Q: The target is a DUF3297 family protein from Moritella, and the binder is a nanobody.

Target sequence: MNDTTSKPALPDHLSGNPRSPHHDEAVFQFDIGIMLNGKERFDVEEYCISEGWVKVPSHKALDRRGQPLMMTMKGKVEAFYK

Starting nanobody: QVQLQESGGGLVQAGGSLRLSCAASGQTFSIKYMGWFRQAPGKEREFVALINLGDGIEYYADSVQGRFTISRDNAETTVYLQMNSLKPEDTAVYYCAAALEFDPDYPLDMDYWGQGTQVTVSS

In silico complex, binder last:
Amino acid sequence: MNDTTSKPALPDHLSGNPRSPHHDEAVFQFDIGIMLNGKERFDVEEYCISEGWVKVPSHKALDRRGQPLMMTMKGKVEAFYK
Amino acid sequence: QVQLQESGGGLVQAGGSLRLSCAASGQTFSIKYMGWFRQAPGKEREFVALINLGDGIEYYADSVQGRFTISRDNAETTVYLQMNSLKPEDTAVYYCAAALEFDPDYPLDMDYWGQGTQVTVSS
């Protein structure tokens, strides 16, 4: 039987930041969608399905260190390949 | 025409807990977001936590994520902030705020503000 390359399973916790321990280069070969409470989001930098959150940056506001303010949004998270 | 009344502030030791309440009255059908901001002496007011009254999505600043929990009653006109593992840097006047819309790029652009309640965390 020929081995057919397939998309890897999406992890429970995934970060778009290459320096994060939750970064997974293999899954980023494909387009990924994120749902929060049944509504697709396009601004997610990190998610965790089991803990039920996504992280989104503010594009204007900064934290105390001068970095983009990060907000954790809690809800039902679903990840999928497009 | 929305009035916000905070309560529950006070003095607490580091490592302790405190629960803030905010009751909304008036034309509450005109708000979809309620939450908490804080301002320490000499600093700008900053976002703490927010809840969307329609879909229940909770928003947290990274500095309080995991320590603070926002919630609401079933009537959806009162919100609470449970503050655990308090630190001296959490010392601030805490403001309840409400808005019809919320934009993470402009978190301070809220429609209604309470008068504030003092939280002091001693070391």

How does the starting design sit?

A: Its CDR2 and adjoining framework run along a target strand, pairing backbones with target T72 and K74. CDR3 covers target M71 and the S58 to A61 loop, while framework E46 forms a salt bridge with target R64. All structures and binding effects here are computed, not measured. Numbering is sequential along each chain, with no antibody scheme.

Q: What happens with I57W and Y59M in CDR2?

A: Binder I57 rests against target L36, N37 and M73, and binder Y59 against M73. The mutant is disfavored by the calculation and has no reliable pose. Tryptophan may be too bulky here, but the two mutations cannot be separated.

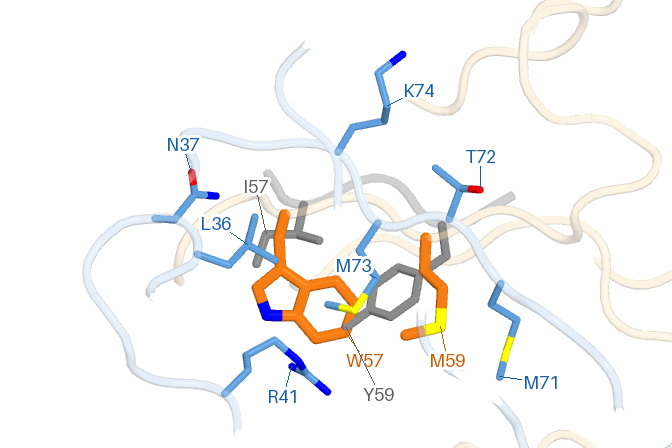
I57W and Y59M are shown near target L36, N37 and M73, with old side chains gray, new ones orange and target residues blue. Here and below, any dashes link polar atoms that lie close in one sampled model; the text goes by what most predictions agree on, which may be fewer bonds.

Q: What about D105F and Y106F in CDR3?

A: Binder D105 hydrogen-bonds to the target's H59 backbone and touches H59 and K60, while binder Y106 hydrogen-bonds to K60. The result is a large predicted loss, with no dependable placement. Removing both polar groups, including a negative charge near lysine, may suit this loop poorly.

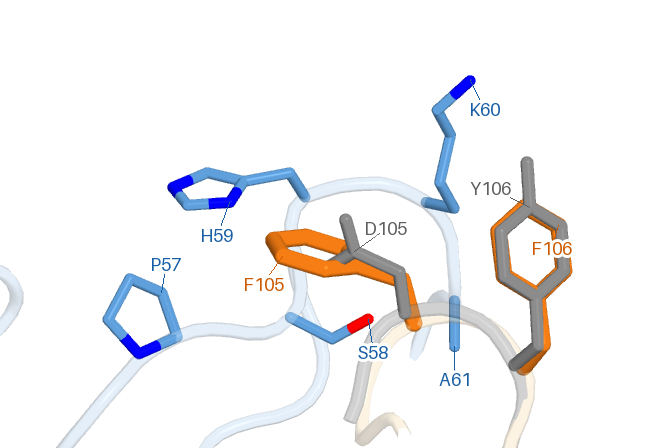
D105F and Y106F are overlaid on the earlier pose beside target H59 and K60.

Q: And E58F with F102L?

A: Binder E58 lies against target K74 and pairs backbones with it, and binder F102 touches target M71. This mutant is predicted to bind much more weakly. Its contacts are uncertain, and losing either the acid or the ring against methionine could be responsible.

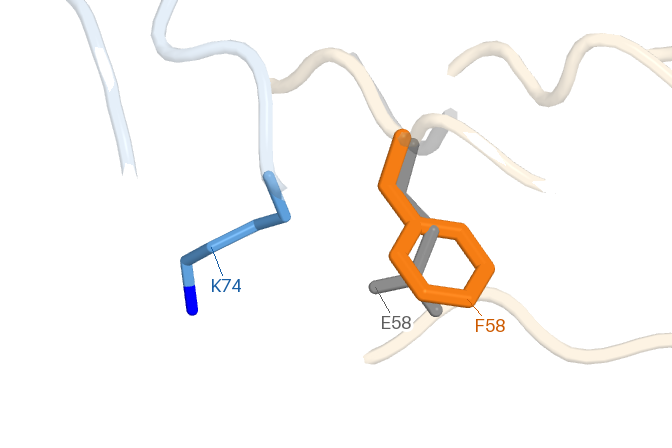
E58F is overlaid on the earlier pose beside target K74.

Q: What does P104V do alone?

A: Binder P104, in CDR3, touches target M71 and makes a backbone hydrogen bond to target S58. Valine brings a large predicted gain and enters the working design. It keeps both contacts and also packs against S58. Elsewhere, binder F47 reaches target L69, binder D62 pairs backbones with target M70, and binder K43 moves away from the like-charged target R64, although binder Y106 loses its hydrogen bond. Replacing the rigid proline may let the whole interface settle better.

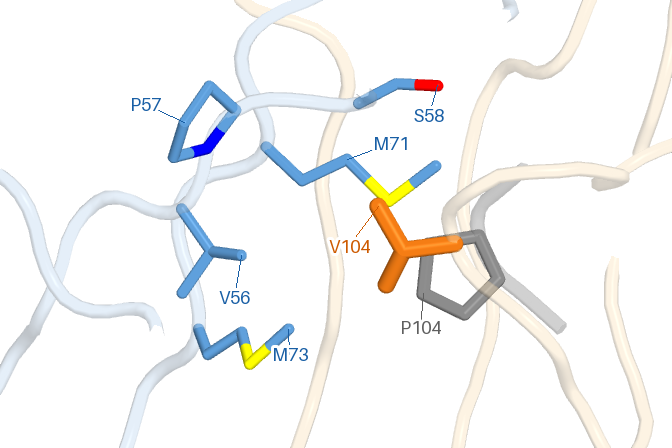
P104V is shown with target V56, S58 and M71.

Q: How does I57L compare with that working design?

A: Binder I57 now touches target L36 and N37. Predicted binding is essentially unchanged, so isoleucine stays. Leucine contacts only L36, suggesting some tolerance among aliphatic side chains here.

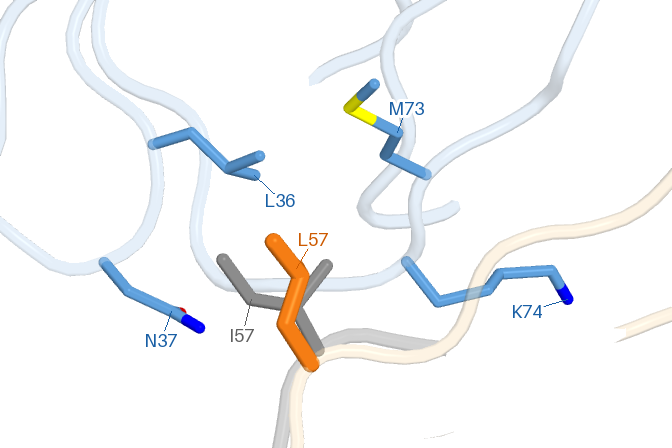
I57L is shown with target L36 and N37.

Q: What comes of Y59T with F102I?

A: Binder Y59 sits on target M73, and binder F102 on target M71. The calculation strongly disfavors the pair and leaves the pose unresolved. These two smaller side chains may together cover the methionines poorly.

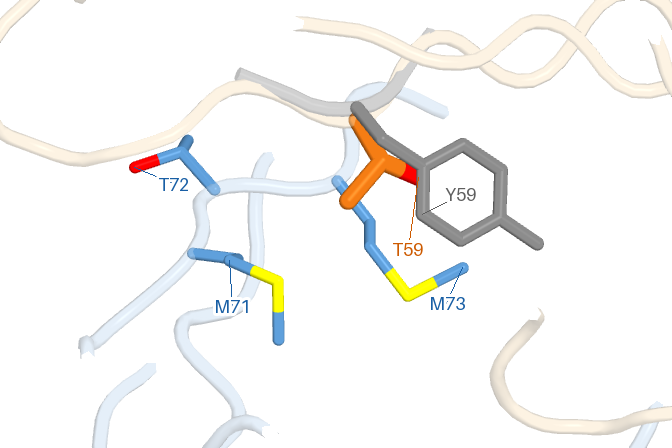
Y59T is shown with target M71, T72 and M73.

Q: Suppose E58A, V104L and Y106F come together?

A: Binder E58 pairs with the target's K74 backbone, V104 contacts target S58 and M71, and Y106 leans on target K60. Much weaker binding is predicted. No trustworthy structure emerges, so this mutant alone cannot show which mutation matters.

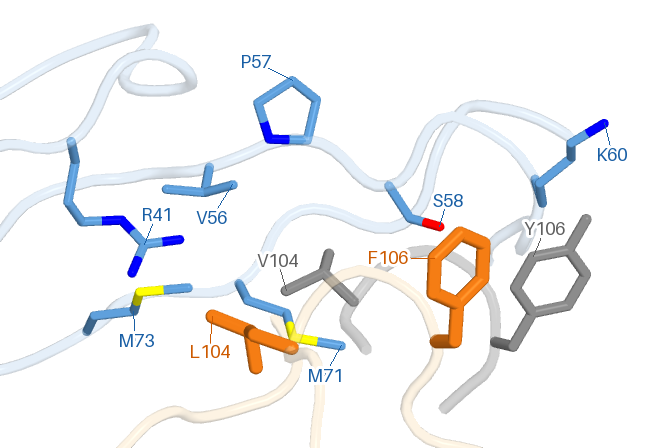
V104L and Y106F are overlaid on the earlier pose near target S58, K60 and M71.

Q: And V104T by itself?

A: Binder V104 packs against target S58 and M71. The prediction is about level, and valine stays. Threonine retains the M71 contact and the backbone bond to S58, though not the packing on S58. Its similar branched shape probably makes it an adequate substitute.

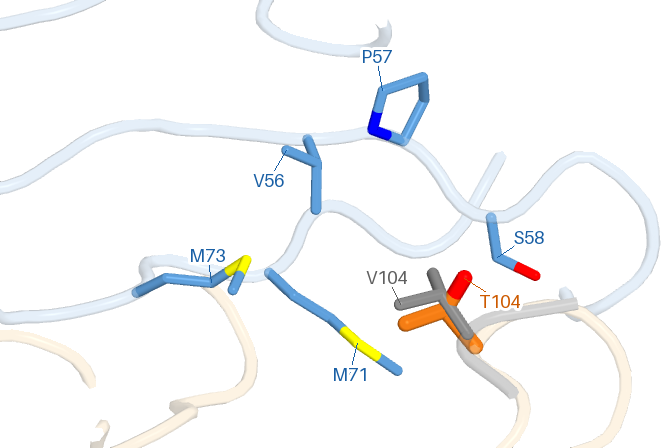
V104T is shown with target S58 and M71.

Q: What about P107A in CDR3?

A: Binder P107 nestles against target A61 and M71. Alanine produces a large predicted loss, and the binder cannot be placed with confidence. The proline ring may supply packing, hold CDR3 in shape, or both.

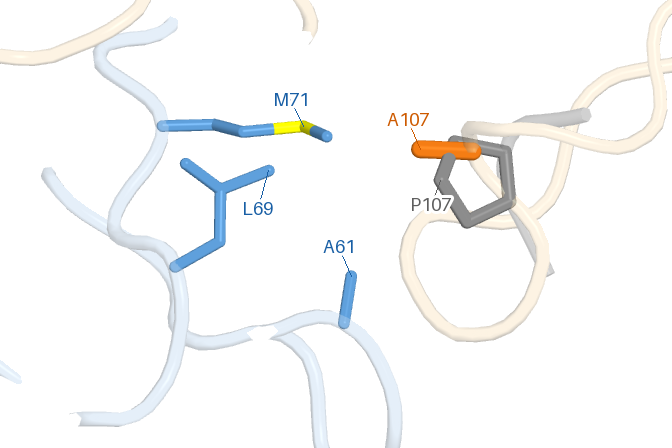
P107A is shown with target A61, L69 and M71.

Q: How do E58W, V104S and P107K fare?

A: Binder E58 bonds to the target's K74 backbone, V104 meets target S58 and M71, and P107 meets target A61 and M71. The combination is heavily disfavored by the calculation, with no clear pose. Losing the proline could be enough, given P107A, but the other mutations may contribute.

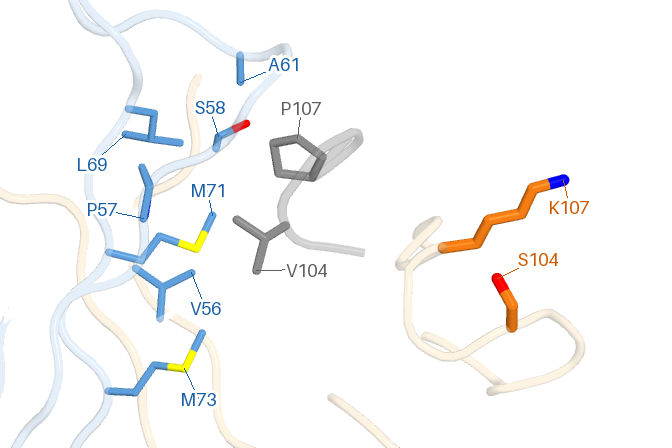
V104S and P107K are overlaid on the earlier pose near target S58, A61 and M71.

Q: What happens with F29S, I57V and L100E?

A: Binder F29 in CDR1 and L100 in CDR3 have no persistent contact with the target, while I57 touches target L36 and N37. The mutant is predicted to bind more tightly, and all three mutations join the working design. V57 keeps both contacts, and S29 and E100 gain no lasting ones. The contacts do not explain the gain, and no single mutation can take the credit.

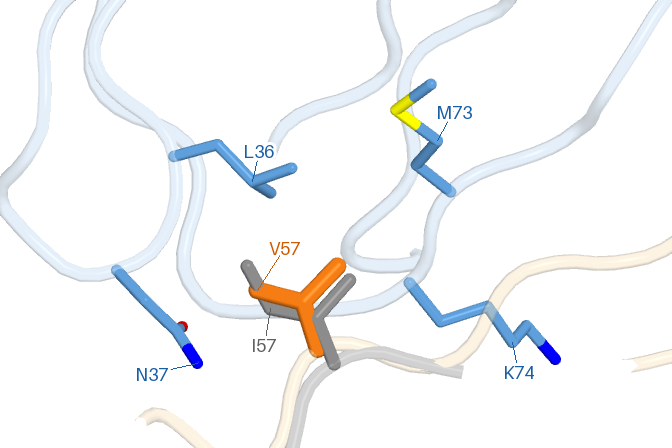
I57V is shown with target L36 and N37.

Q: What does E58A do on its own?

A: Binder E58 makes a backbone-to-backbone hydrogen bond with target K74. The predicted loss is large, and the new pose is uncertain. Alanine could make the same bond, so that contact does not explain it. Glutamate may provide a longer-range attraction to the lysine or support the local strand shape.

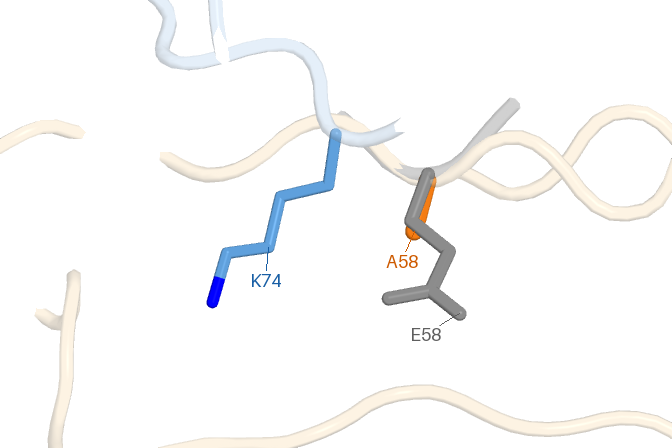
E58A is overlaid on the earlier pose next to target K74.

Q: And V57I together with D105H?

A: Binder V57 touches target L36 and N37, and binder D105 engages target H59 and K60. This pair is strongly disfavored by the calculation. I57 adds a contact with target M73, while H105 keeps the bond to H59 but leaves K60. Binder D62 also loses a hydrogen bond to target T72, and V104 its packing on target S58. Losing the acid near K60 is a plausible cause, although the return to isoleucine may also cost something.

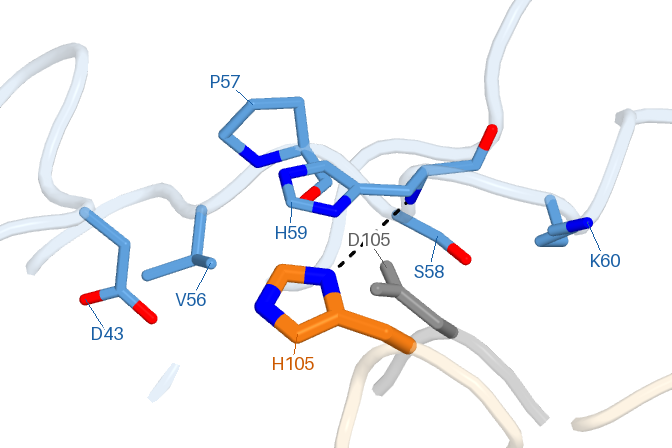
D105H is shown with target S58, H59 and K60.

Q: What about Y59I and Y106L?

A: Binder Y59 rests on target M73, and in this working design Y106 again hydrogen-bonds to target K60 and lies against it. There is a predicted gain, and both mutations are carried forward. I59 reaches target M71 as well as M73, whereas L106 only grazes K60. Binder V104 adds packing on target V56, and D62 a bond to the target's T72 backbone. Isoleucine may fit the methionines better, though its effect is not isolated, and the tyrosine bond to K60 appears dispensable.

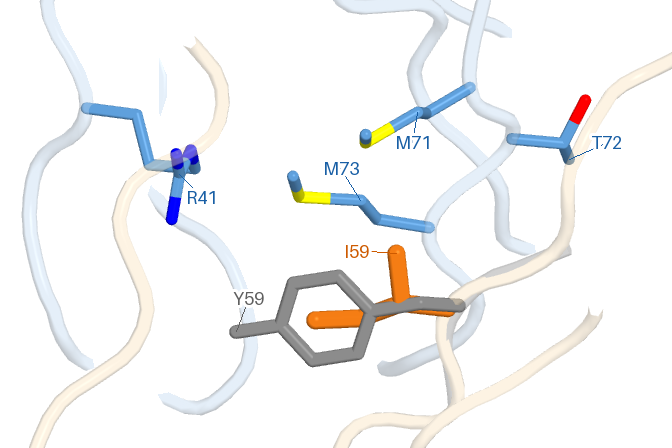
Y59I is shown with target M71 and M73.

Q: How does D105Y fare?

A: Binder D105 bonds to the target's H59 backbone and touches H59 and K60. With tyrosine, the nanobody is predicted to bind far more weakly and has no well-defined placement. A small acid probably suits this lysine-bearing loop better than a bulky neutral ring.

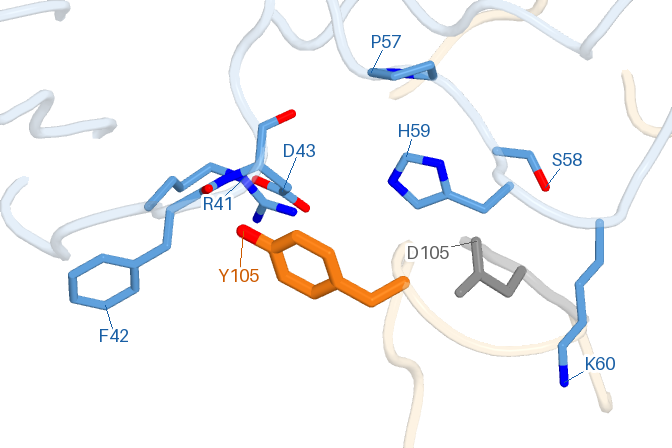
D105Y is overlaid on the earlier pose near target H59 and K60.

Q: What if V104T is paired with D105N?

A: Binder V104 contacts target V56, S58 and M71, and D105 contacts target H59 and K60. A large predicted loss follows. T104 merely brushes target R41, while N105 touches and hydrogen-bonds to H59 without reaching K60. Since V104T is neutral in an earlier design, the missing charge is the likelier cause, but the mutations may interact.

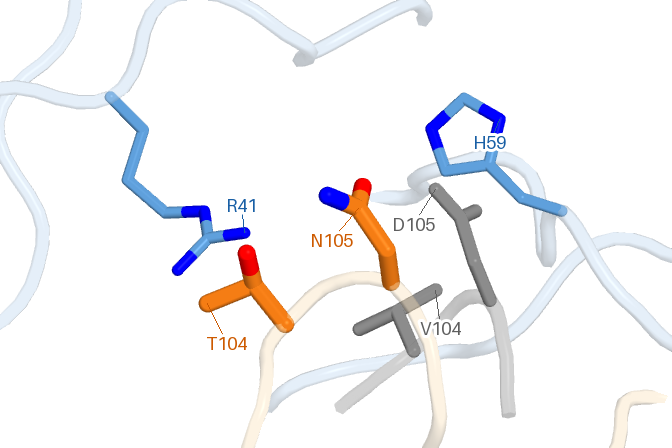
V104T and D105N are shown near target R41 and H59, with the old binder overlaid on the new pose.

Q: And P107Y?

A: Binder P107 now touches only target A61. The calculation disfavors tyrosine by a wide margin. Y107 contacts target A61, L69 and M71, and binder D105 gains a bond to target S58. However, the framework loses the packing of E46 on target R64 and of F47 on target L69, plus the bond from D62 to the target's T72 backbone. The larger ring seems to gain its contacts at the framework's expense, and proline's control of loop shape may be missed too.

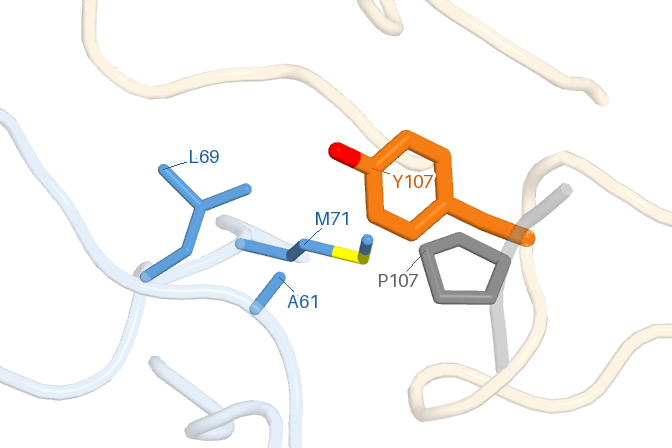
P107Y is shown with target A61, L69 and M71.

Q: Which design comes out best overall?

A: The one carrying F29S, I57V, Y59I, L100E, P104V and Y106L. It is predicted to bind much more tightly than the start, and its interface is modelled with confidence.

Final sequence: QVQLQESGGGLVQAGGSLRLSCAASGQTSSIKYMGWFRQAPGKEREFVALINLGDGVEIYADSVQGRFTISRDNAETTVYLQMNSLKPEDTAVYYCAAAEEFDVDLPLDMDYWGQGTQVTVSS

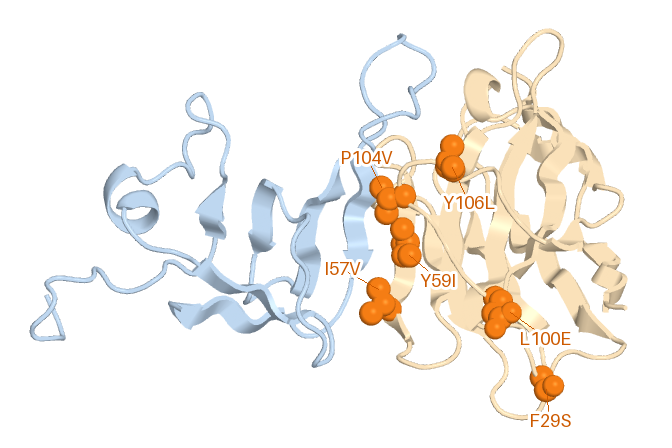
The whole final complex is shown with the target pale blue, the binder pale orange and side chains that differ from the start as orange spheres.

Q: So what does this target want from a binder?

A: The predictions favor backbone pairing from binder E58, Y60 and D62 to target K74, T72 and M70, with hydrophobic cover alongside. Binder F47, I59, F102 and V104 gather around target M71, I59 also covers M73, and a modest aliphatic side chain at binder 57 meets target L36. Binder E46 keeps its salt bridge to target R64, though no mutation tests it.

At binder 104, a small branched side chain is favored, with valine giving the clearest single gain. The predictions also favor keeping glutamate at 58, aspartate at 105 and proline at 107, while 106 need not hydrogen-bond. They argue against removing either acid, against tyrosine at 105 or 107 and, less certainly, against tryptophan at 57 or replacing F102. Extra local contacts are no guarantee of a predicted gain when framework contacts are lost in exchange.